Biochemist: A tyrosine on a short helix is the landmark of this site, on a LysM domain-containing protein from Paenibacillus. The target reads: MSHTVRPGESLYLIAQMYHVDWRDIANANGIMSPYNIYPGQVLIIPGGGSPKGGTCHHHVVQKGESLHIIATYYGTTWQTLAAMNHIKNPDLINPGLLLKIPC

The starting minibinder, 91 residues long, reads: SAFIRRQERRLARLMNPNISRRELMRTVAQVKTGFRQFARRIRSSYLRLLAGSIVDFARDIQKEDDAKAIKDMAGVFINHMKGAIAVARAQ

Predicted starting complex, target first:
């Protein structure tokens, strides 16, 4: 399973999302002290532990993004994102909106 | 903002490779208090999530007594603070 790092995320926060130890993520990805990660970096999440029915990522809507673009980026559908985030009109998402992204 | 400037000064202390364990733990405690108070007054759901995570991580560091583990956790904590500050500046 993989996770794309979003702005503001750390190994600690990502590990909490997946119910694993941040050291296990670091080890699986060859990340060593001082353990820096960067937005856009793709991390392997070890241990086979996926959050059982839940949020794997958070995404802050940026200017110019649509729900379709965001869904494609995360490998899901805009219908799934809309349902999960209670979005009635996908054409009216605003910059700054925090989206839950499914596993 | 005064909050961001305070956290940036604390971040600089944490990034000092010669920081004593006592000074590191004191700085971690100050960061924890600062982000906890900040979380109460911010409206952004995502920034509040980041702040809460920093508070939780600071608590985990405070419970740790192994010197190497504390140093490793401090590296991740610094990265976490940098990210949270960057998001806060963008708002």
């Amino acid at each position: 399973m993989s996770h794309t790092v979003r702005p503001g995320e750390s190994l600690y926060l990502i590990a909490q999302m997946y119910h694993v130890d941040w050291r296990d993520i670091a080890n699986a990805n060859g990340i060593m002290s001082p353990y820096n990660i960067y937005p856009g970096q793709v991390l392997i999440i070890p241990g086979g532990g996926s959050p059982k029915g839940g949020t794997c990522h958070h995404h802050v809507v940026q200017k110019g993004e649509s729900l379709h673009i965001i869904a494609t980026y995360y490998g899901t559908t805009w219908q799934t994102l809309a349902a999960m985030n209670h979005i009635k009109n996908p054409d009216l998402i605003n910059p700054g909106l925090l989206l839950k992204i499914p596993c | 903002s005064a909050f961001i400037r305070r956290q940036e000064r604390r971040l600089a202390r944490l990034m000092n490779p010669n920081i004593s364990r006592r000074e590191l733990m004191r700085t971690v405690a100050q960061v924890k208090t600062g982000f906890r108070q900040f979380a109460r007054r911010i409206r952004s759901s995502y920034l509040r999530l980041l702040a809460g995570s920093i508070v939780d991580f600071a608590r985990d560091i405070q419970k740790e007594d192994d010197a190497k583990a504390i140093k490793d956790m401090a590296g991740v904590f610094i990265n976490h603070m940098k990210g949270a500050i960057a998001v806060a500046r963008a708002q």

How do they meet?

Structural biologist: Every structure and binding effect here is computed, and none is measured. That tyrosine, the target's Y12, lies against the binder's third helix. The fourth helix reaches the target's W22 and its loop from S33 to I37, and both helices meet the stretch from P7 to S10. Each variant is compared with the template, the best design so far.

Biochemist: Take D56S, D60V and N79L together. The binder's D56 and D60 touch the target's Y12, with D60 hydrogen-bonding to it, and N79 bonds to the target's I37 backbone.

Structural biologist: Predicted binding is sharply reduced, and no reliable pose emerges. Valine and leucine cannot make those hydrogen bonds, a plausible cause, though no single swap can be blamed.

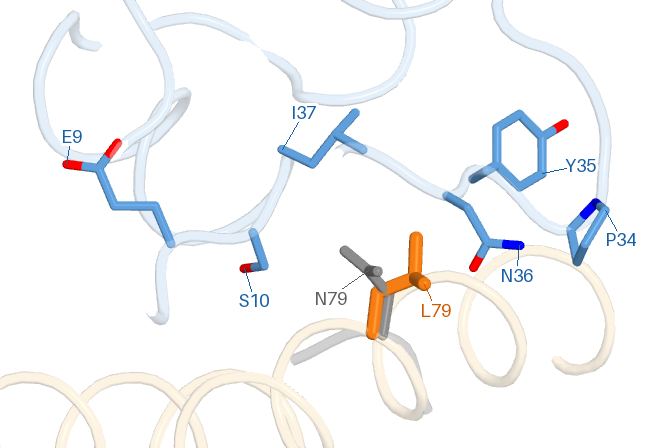
N79L near the target's N36 and I37, overlaid on the template's pose, with the old side chain gray, the new orange and target residues blue. Each close-up shows one of several predicted models, with close polar atoms joined by dashes; the text follows the consensus of the predictions, so the two can differ.

Biochemist: What about N79S alone, at that same link to I37?

Structural biologist: The modelled interaction gets weaker. Serine only grazes the target's N36, and the binder's V87 loses the target's P7. Serine is probably too short to bond with this loop.

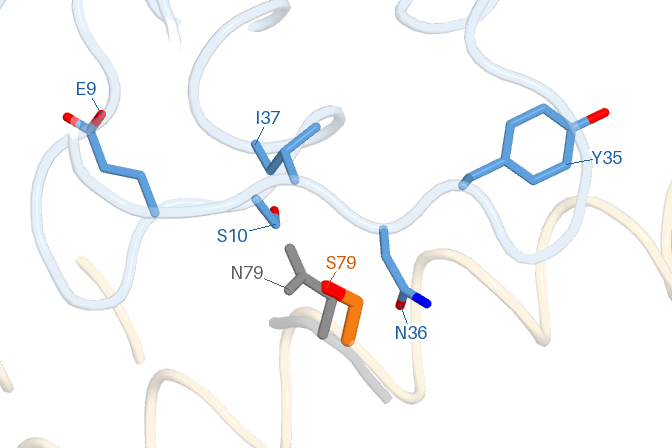
N79S beside the target's Y35, N36 and I37.

Biochemist: The binder's V87 rests against the target's P7. How does V87L fare?

Structural biologist: It is expected to hurt. Leucine merely brushes P7 and G8, and the binder's N79 loses its bond to I37. Valine's compact shape may fit the proline ring better.

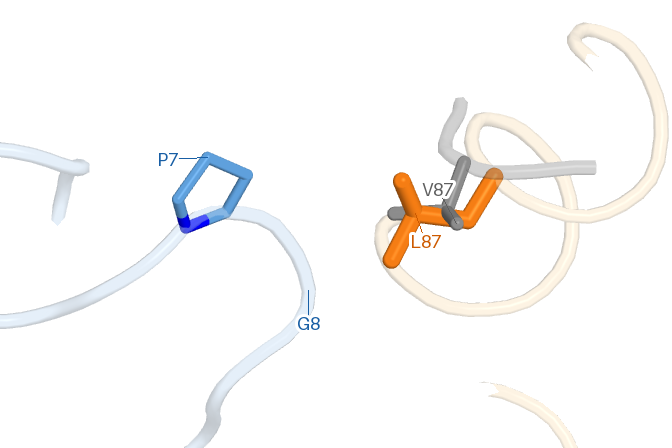
V87L with the target's P7 and G8.

Biochemist: And V76T? The binder's V76 nestles against the target's W22 and Y35.

Structural biologist: Predicted binding falls steeply. Threonine keeps W22 but loses Y35, the binder's N79 shifts from I37 to P34 and N36, and V87 leaves P7. Threonine is about valine's size, so the likely trouble is a hydroxyl replacing a methyl among aromatic rings.

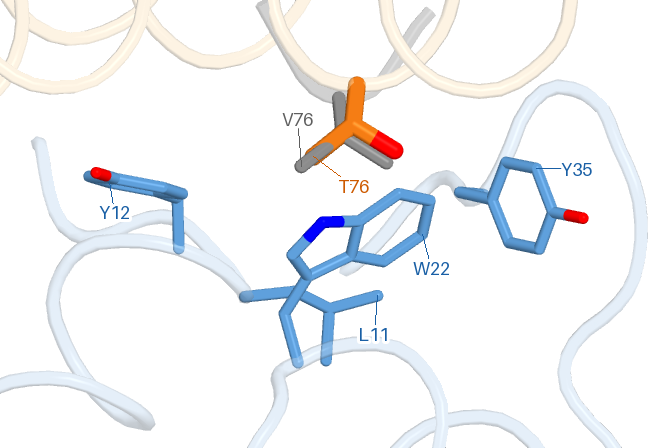
V76T among the target's Y12, W22 and Y35.

Biochemist: Consider S45A, F57G and V87M. The binder's S45 skims the target's L98, F57 leans on Y12, and V87 on P7.

Structural biologist: This variant scores far below the template in the predictions, with no trustworthy pose. Glycine removes a side chain from Y12 and tends to loosen helices, but the other swaps may contribute.

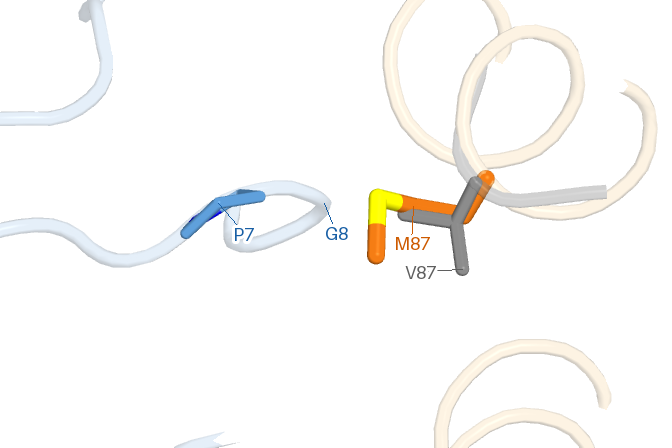
V87M near the target's P7 and G8, overlaid on the template's pose.

Biochemist: The binder's G75 hardly reaches the target's P34. What does G75D do?

Structural biologist: It is predicted to boost binding, and this becomes the template. Aspartate hydrogen-bonds to the target's S33 and lies against P34, apparently gripping a loop that glycine could not. The bond from the binder's N79 to I37 disappears, so that particular bond seems dispensable.

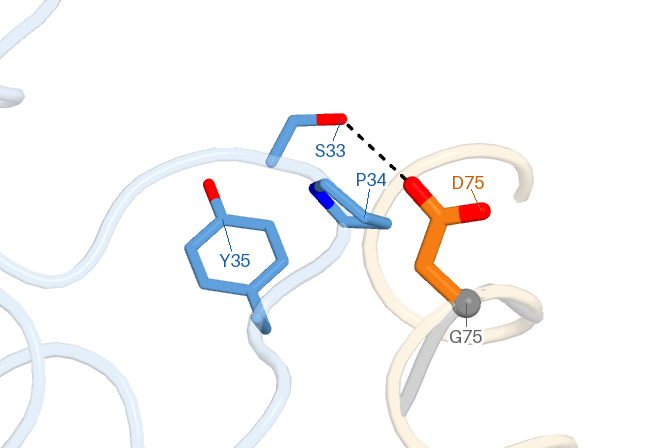
G75D by the target's S33, P34 and Y35, with the old binder overlaid on the new pose.

Biochemist: Now F57L, K71L and D72R. The binder's F57 touches the target's Y12, K71 has no lasting partner, and D72 touches Y35.

Structural biologist: Predicted binding is essentially unchanged, so the template stays. L57 still meets Y12, R72 still meets Y35, and L71 remains free. The binder's H80 gains a hydrogen bond to the target's G8 backbone. The swaps could each be neutral or could offset one another.

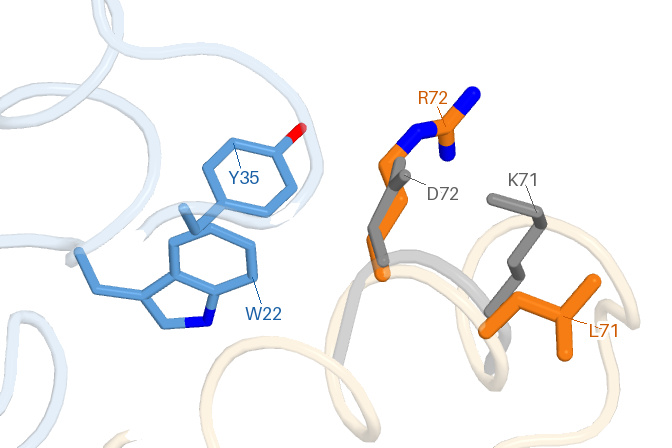
D72R and K71L near the target's W22 and Y35, with the old binder overlaid on the new pose.

Biochemist: What of D65T, in a binder loop with no steady hold on the target?

Structural biologist: The modelled interaction stays about level. Threonine finds no partner either, which presumably explains it.

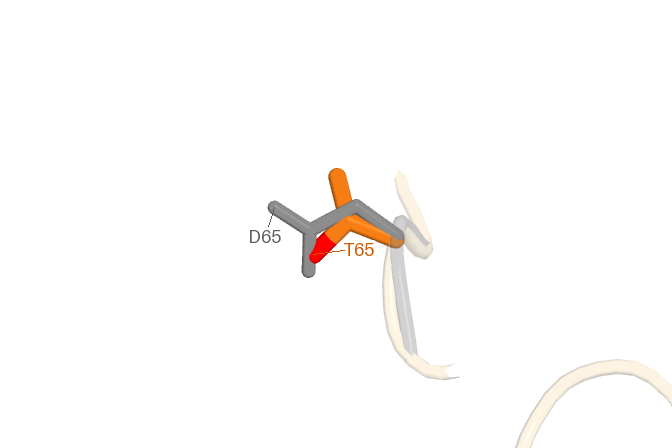
D65T, with the old binder overlaid on the new pose and no target residue near enough to draw.

Biochemist: Suppose D75P replaces the binder aspartate that engages the target's S33 and P34.

Structural biologist: That is predicted to diminish binding. Proline keeps P34 but cannot bond to S33. Although the binder's N79 picks up N36, its L50 and S53 lose the target's G8 and L13. The missing bond and proline's strain on a helix could both matter.

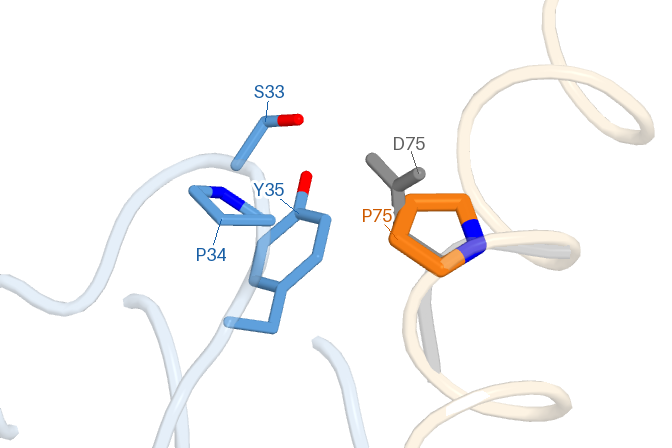
D75P beside the target's S33, P34 and Y35, with the old binder overlaid on the new pose.

Biochemist: And F57L by itself, where the binder's ring meets the target's Y12?

Structural biologist: The modelled interaction gets stronger, and the swap is carried forward. Leucine keeps Y12. Elsewhere, the binder's D72 reaches W22, N79 bonds to N36, and H80 bonds to the G8 backbone. A smaller side chain may let the neighbours settle. In hindsight, K71L, D72R or both probably masked this benefit.

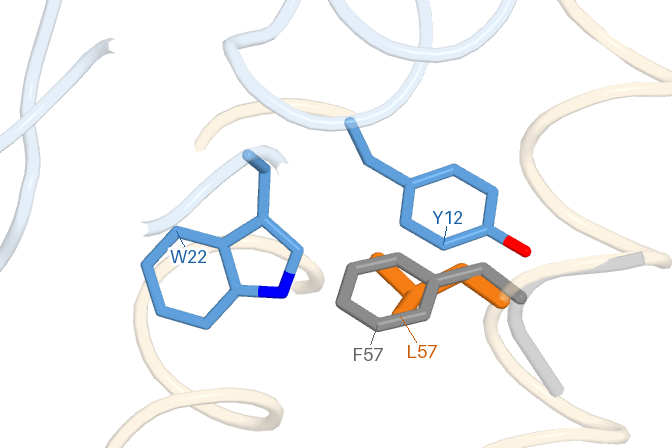
F57L with the target's Y12 and W22.

Biochemist: The binder's Y46 touches the target's R6 and hydrogen-bonds to the P7 backbone. What happens with Y46W?

Structural biologist: Predicted binding is reduced. Tryptophan keeps both contacts and adds the target's E9 and M17, but the binder's H80 loses its bond to G8. The bulkier ring may displace the binder, though the contacts don't fully explain the result.

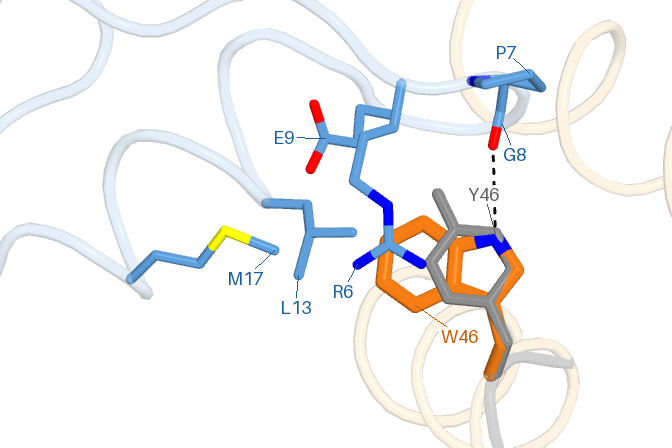
Y46W among the target's R6, P7, E9 and M17.

Biochemist: How does V76T do on this template, where the binder's valine still meets the target's W22 and Y35?

Structural biologist: Again it is expected to hurt badly. Threonine makes only glancing contact with Y12, W22 and Y35, while the binder's H80 loses its G8 bond and V87 loses P7. The same result in two settings suggests this spot needs a nonpolar side chain.

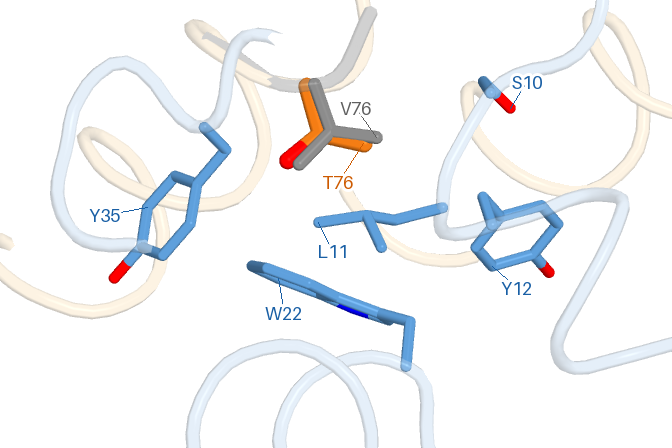
V76T with the target's Y12, W22 and Y35.

Biochemist: Take I42T, A69D and H80F. The binder's I42 and A69 have no stable partners, while H80 bonds to the target's G8 and touches S10 and L13.

Structural biologist: Predicted binding is improved, and all three enter the template. D69 forms a salt bridge with the target's R23. F80 gives up the G8 bond but covers S10 and L13, T42 stays free, and the binder's Y46 loses R6. Charge pairing and a greasier ring against L13 are both plausible gains, but their shares cannot be separated.

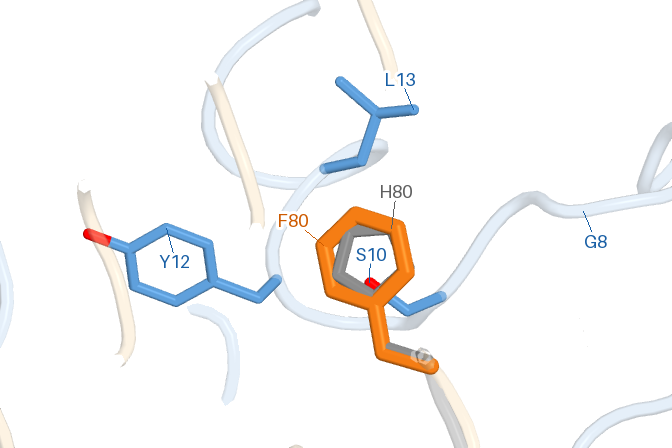
H80F by the target's G8, S10 and L13, with the old binder overlaid on the new pose.

Biochemist: What if L57F restores the ring where the binder's leucine touches the target's Y12?

Structural biologist: The variant scores about level in the predictions, so leucine stays. Phenylalanine meets Y12 too. Leucine's earlier advantage seems to depend on its surroundings, perhaps on the H80 bond to G8, which is now gone.

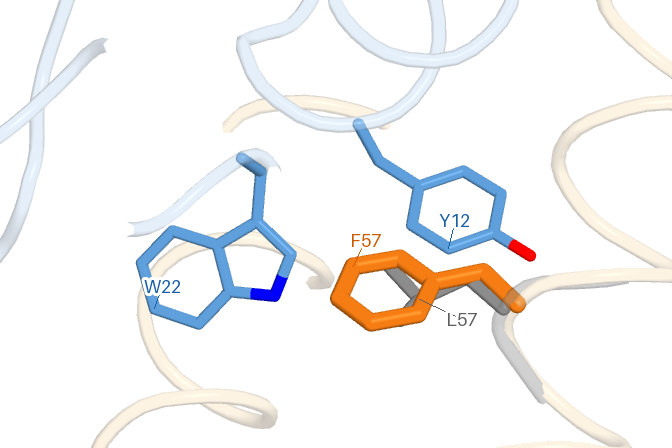
L57F beside the target's Y12 and W22.

Biochemist: And E64S, at a binder loop position without a regular target contact?

Structural biologist: No real change in binding is predicted, and the template stands. Serine is just as unengaged, so this loop seems to contribute little.

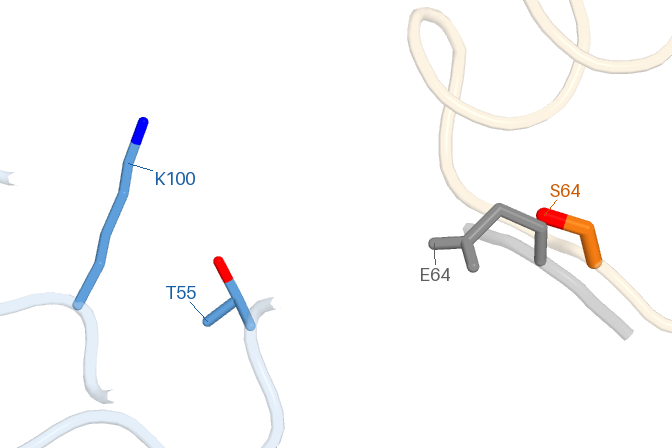
E64S with the target's T55 and K100.

Biochemist: Consider L50T, D72A and F80W. The binder's L50 covers the target's G8, D72 meets W22 and Y35, and F80 meets S10 and L13.

Structural biologist: The modelled interaction gets much weaker, and the pose is too uncertain to read. Shrinking two contacting side chains while enlarging another may spoil the fit, but the culprit is unresolved.

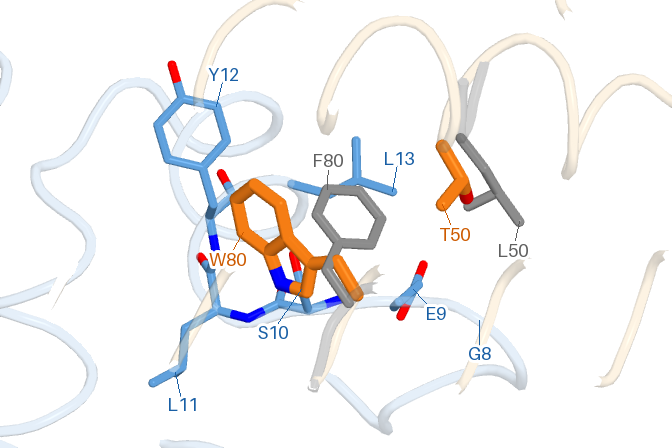
F80W and L50T near the target's G8, S10 and L13, overlaid on the template's pose.

Biochemist: What about D60N, K68Y and D69Y? The binder's D60 bonds to and presses against the target's Y12, K68 is free, and D69 pairs with R23.

Structural biologist: Together they are predicted to diminish binding. N60 keeps only the hydrogen bond, the binder's D56 gains one to Y12, and Y68 stays free. Y69 touches W22 and R23 and hydrogen-bonds to the arginine, but the salt bridge is gone. Losing that charge may be the cost, though looser contact at 60 could be too.

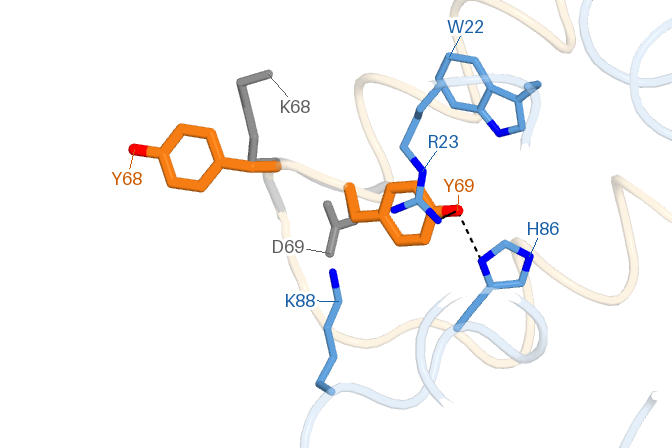
D69Y and K68Y near the target's W22 and R23, with the old binder overlaid on the new pose.

Biochemist: And D56E, L57F and F80L? The binder's D56 touches the target's Y12 and bonds to Q16, L57 meets Y12, and F80 meets S10 and L13.

Structural biologist: Predicted binding is greatly reduced. E56 keeps Q16 but loses Y12, F57 keeps Y12, and L80 retains only S10. The binder's L50, S53 and D72 lose G8, L13 and W22 respectively, although V76 gains Y12 and N79 bonds to the P34 and Y35 backbone. L57F alone is neutral in the predictions, so suspicion falls on D56E, F80L or both.

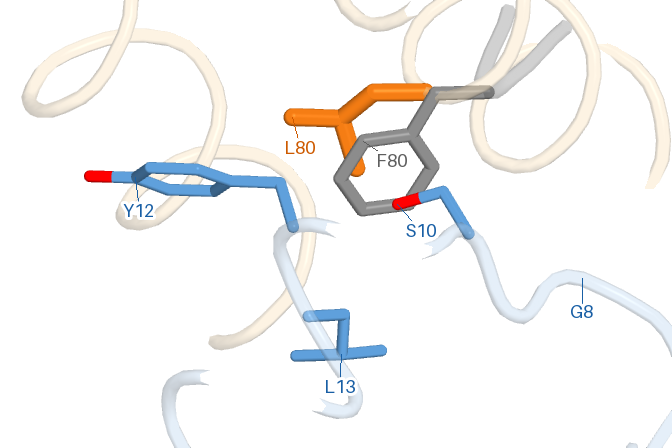
F80L among the target's S10, Y12 and L13.

Biochemist: Which design comes out best overall?

Structural biologist: The one carrying I42T, F57L, A69D, G75D and H80F. Its predicted binding is far stronger than the starting design's, with a confidently modelled interface. It reads: SAFIRRQERRLARLMNPNISRRELMRTVAQVKTGFRQFARRTRSSYLRLLAGSIVDLARDIQKEDDAKDIKDMADVFINFMKGAIAVARAQ

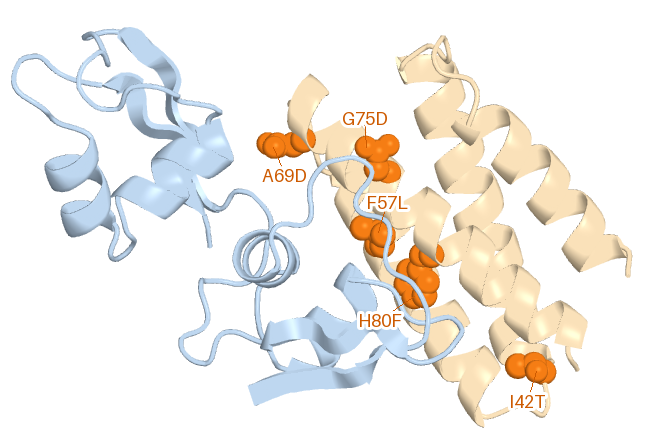
The final complex, with the target pale blue, the binder pale orange and side chains that differ from the start as orange spheres.

Biochemist: So what does this target want from a binder?

Structural biologist: The predictions favor a snug nonpolar centre with polar partners around it. On the binder, that means valine at 76 against the target's W22 and Y35, leucine or phenylalanine at 57 against Y12, valine at 87 on P7, and tyrosine at 46 bonding to the P7 backbone. Aspartate at 75 and asparagine at 79 suit the target's S33 and N36.

Evidence from combined swaps is less direct, but supports phenylalanine at 80 over L13, leucine at 50 over G8, aspartate at 69 opposite R23, and aspartates at 56 and 60 beside Y12. Loop positions 64 and 65 look tolerant. The predictions argue against a hydroxyl at 76, proline at 75, a shorter side chain at 79, and extra bulk at 46 or 87.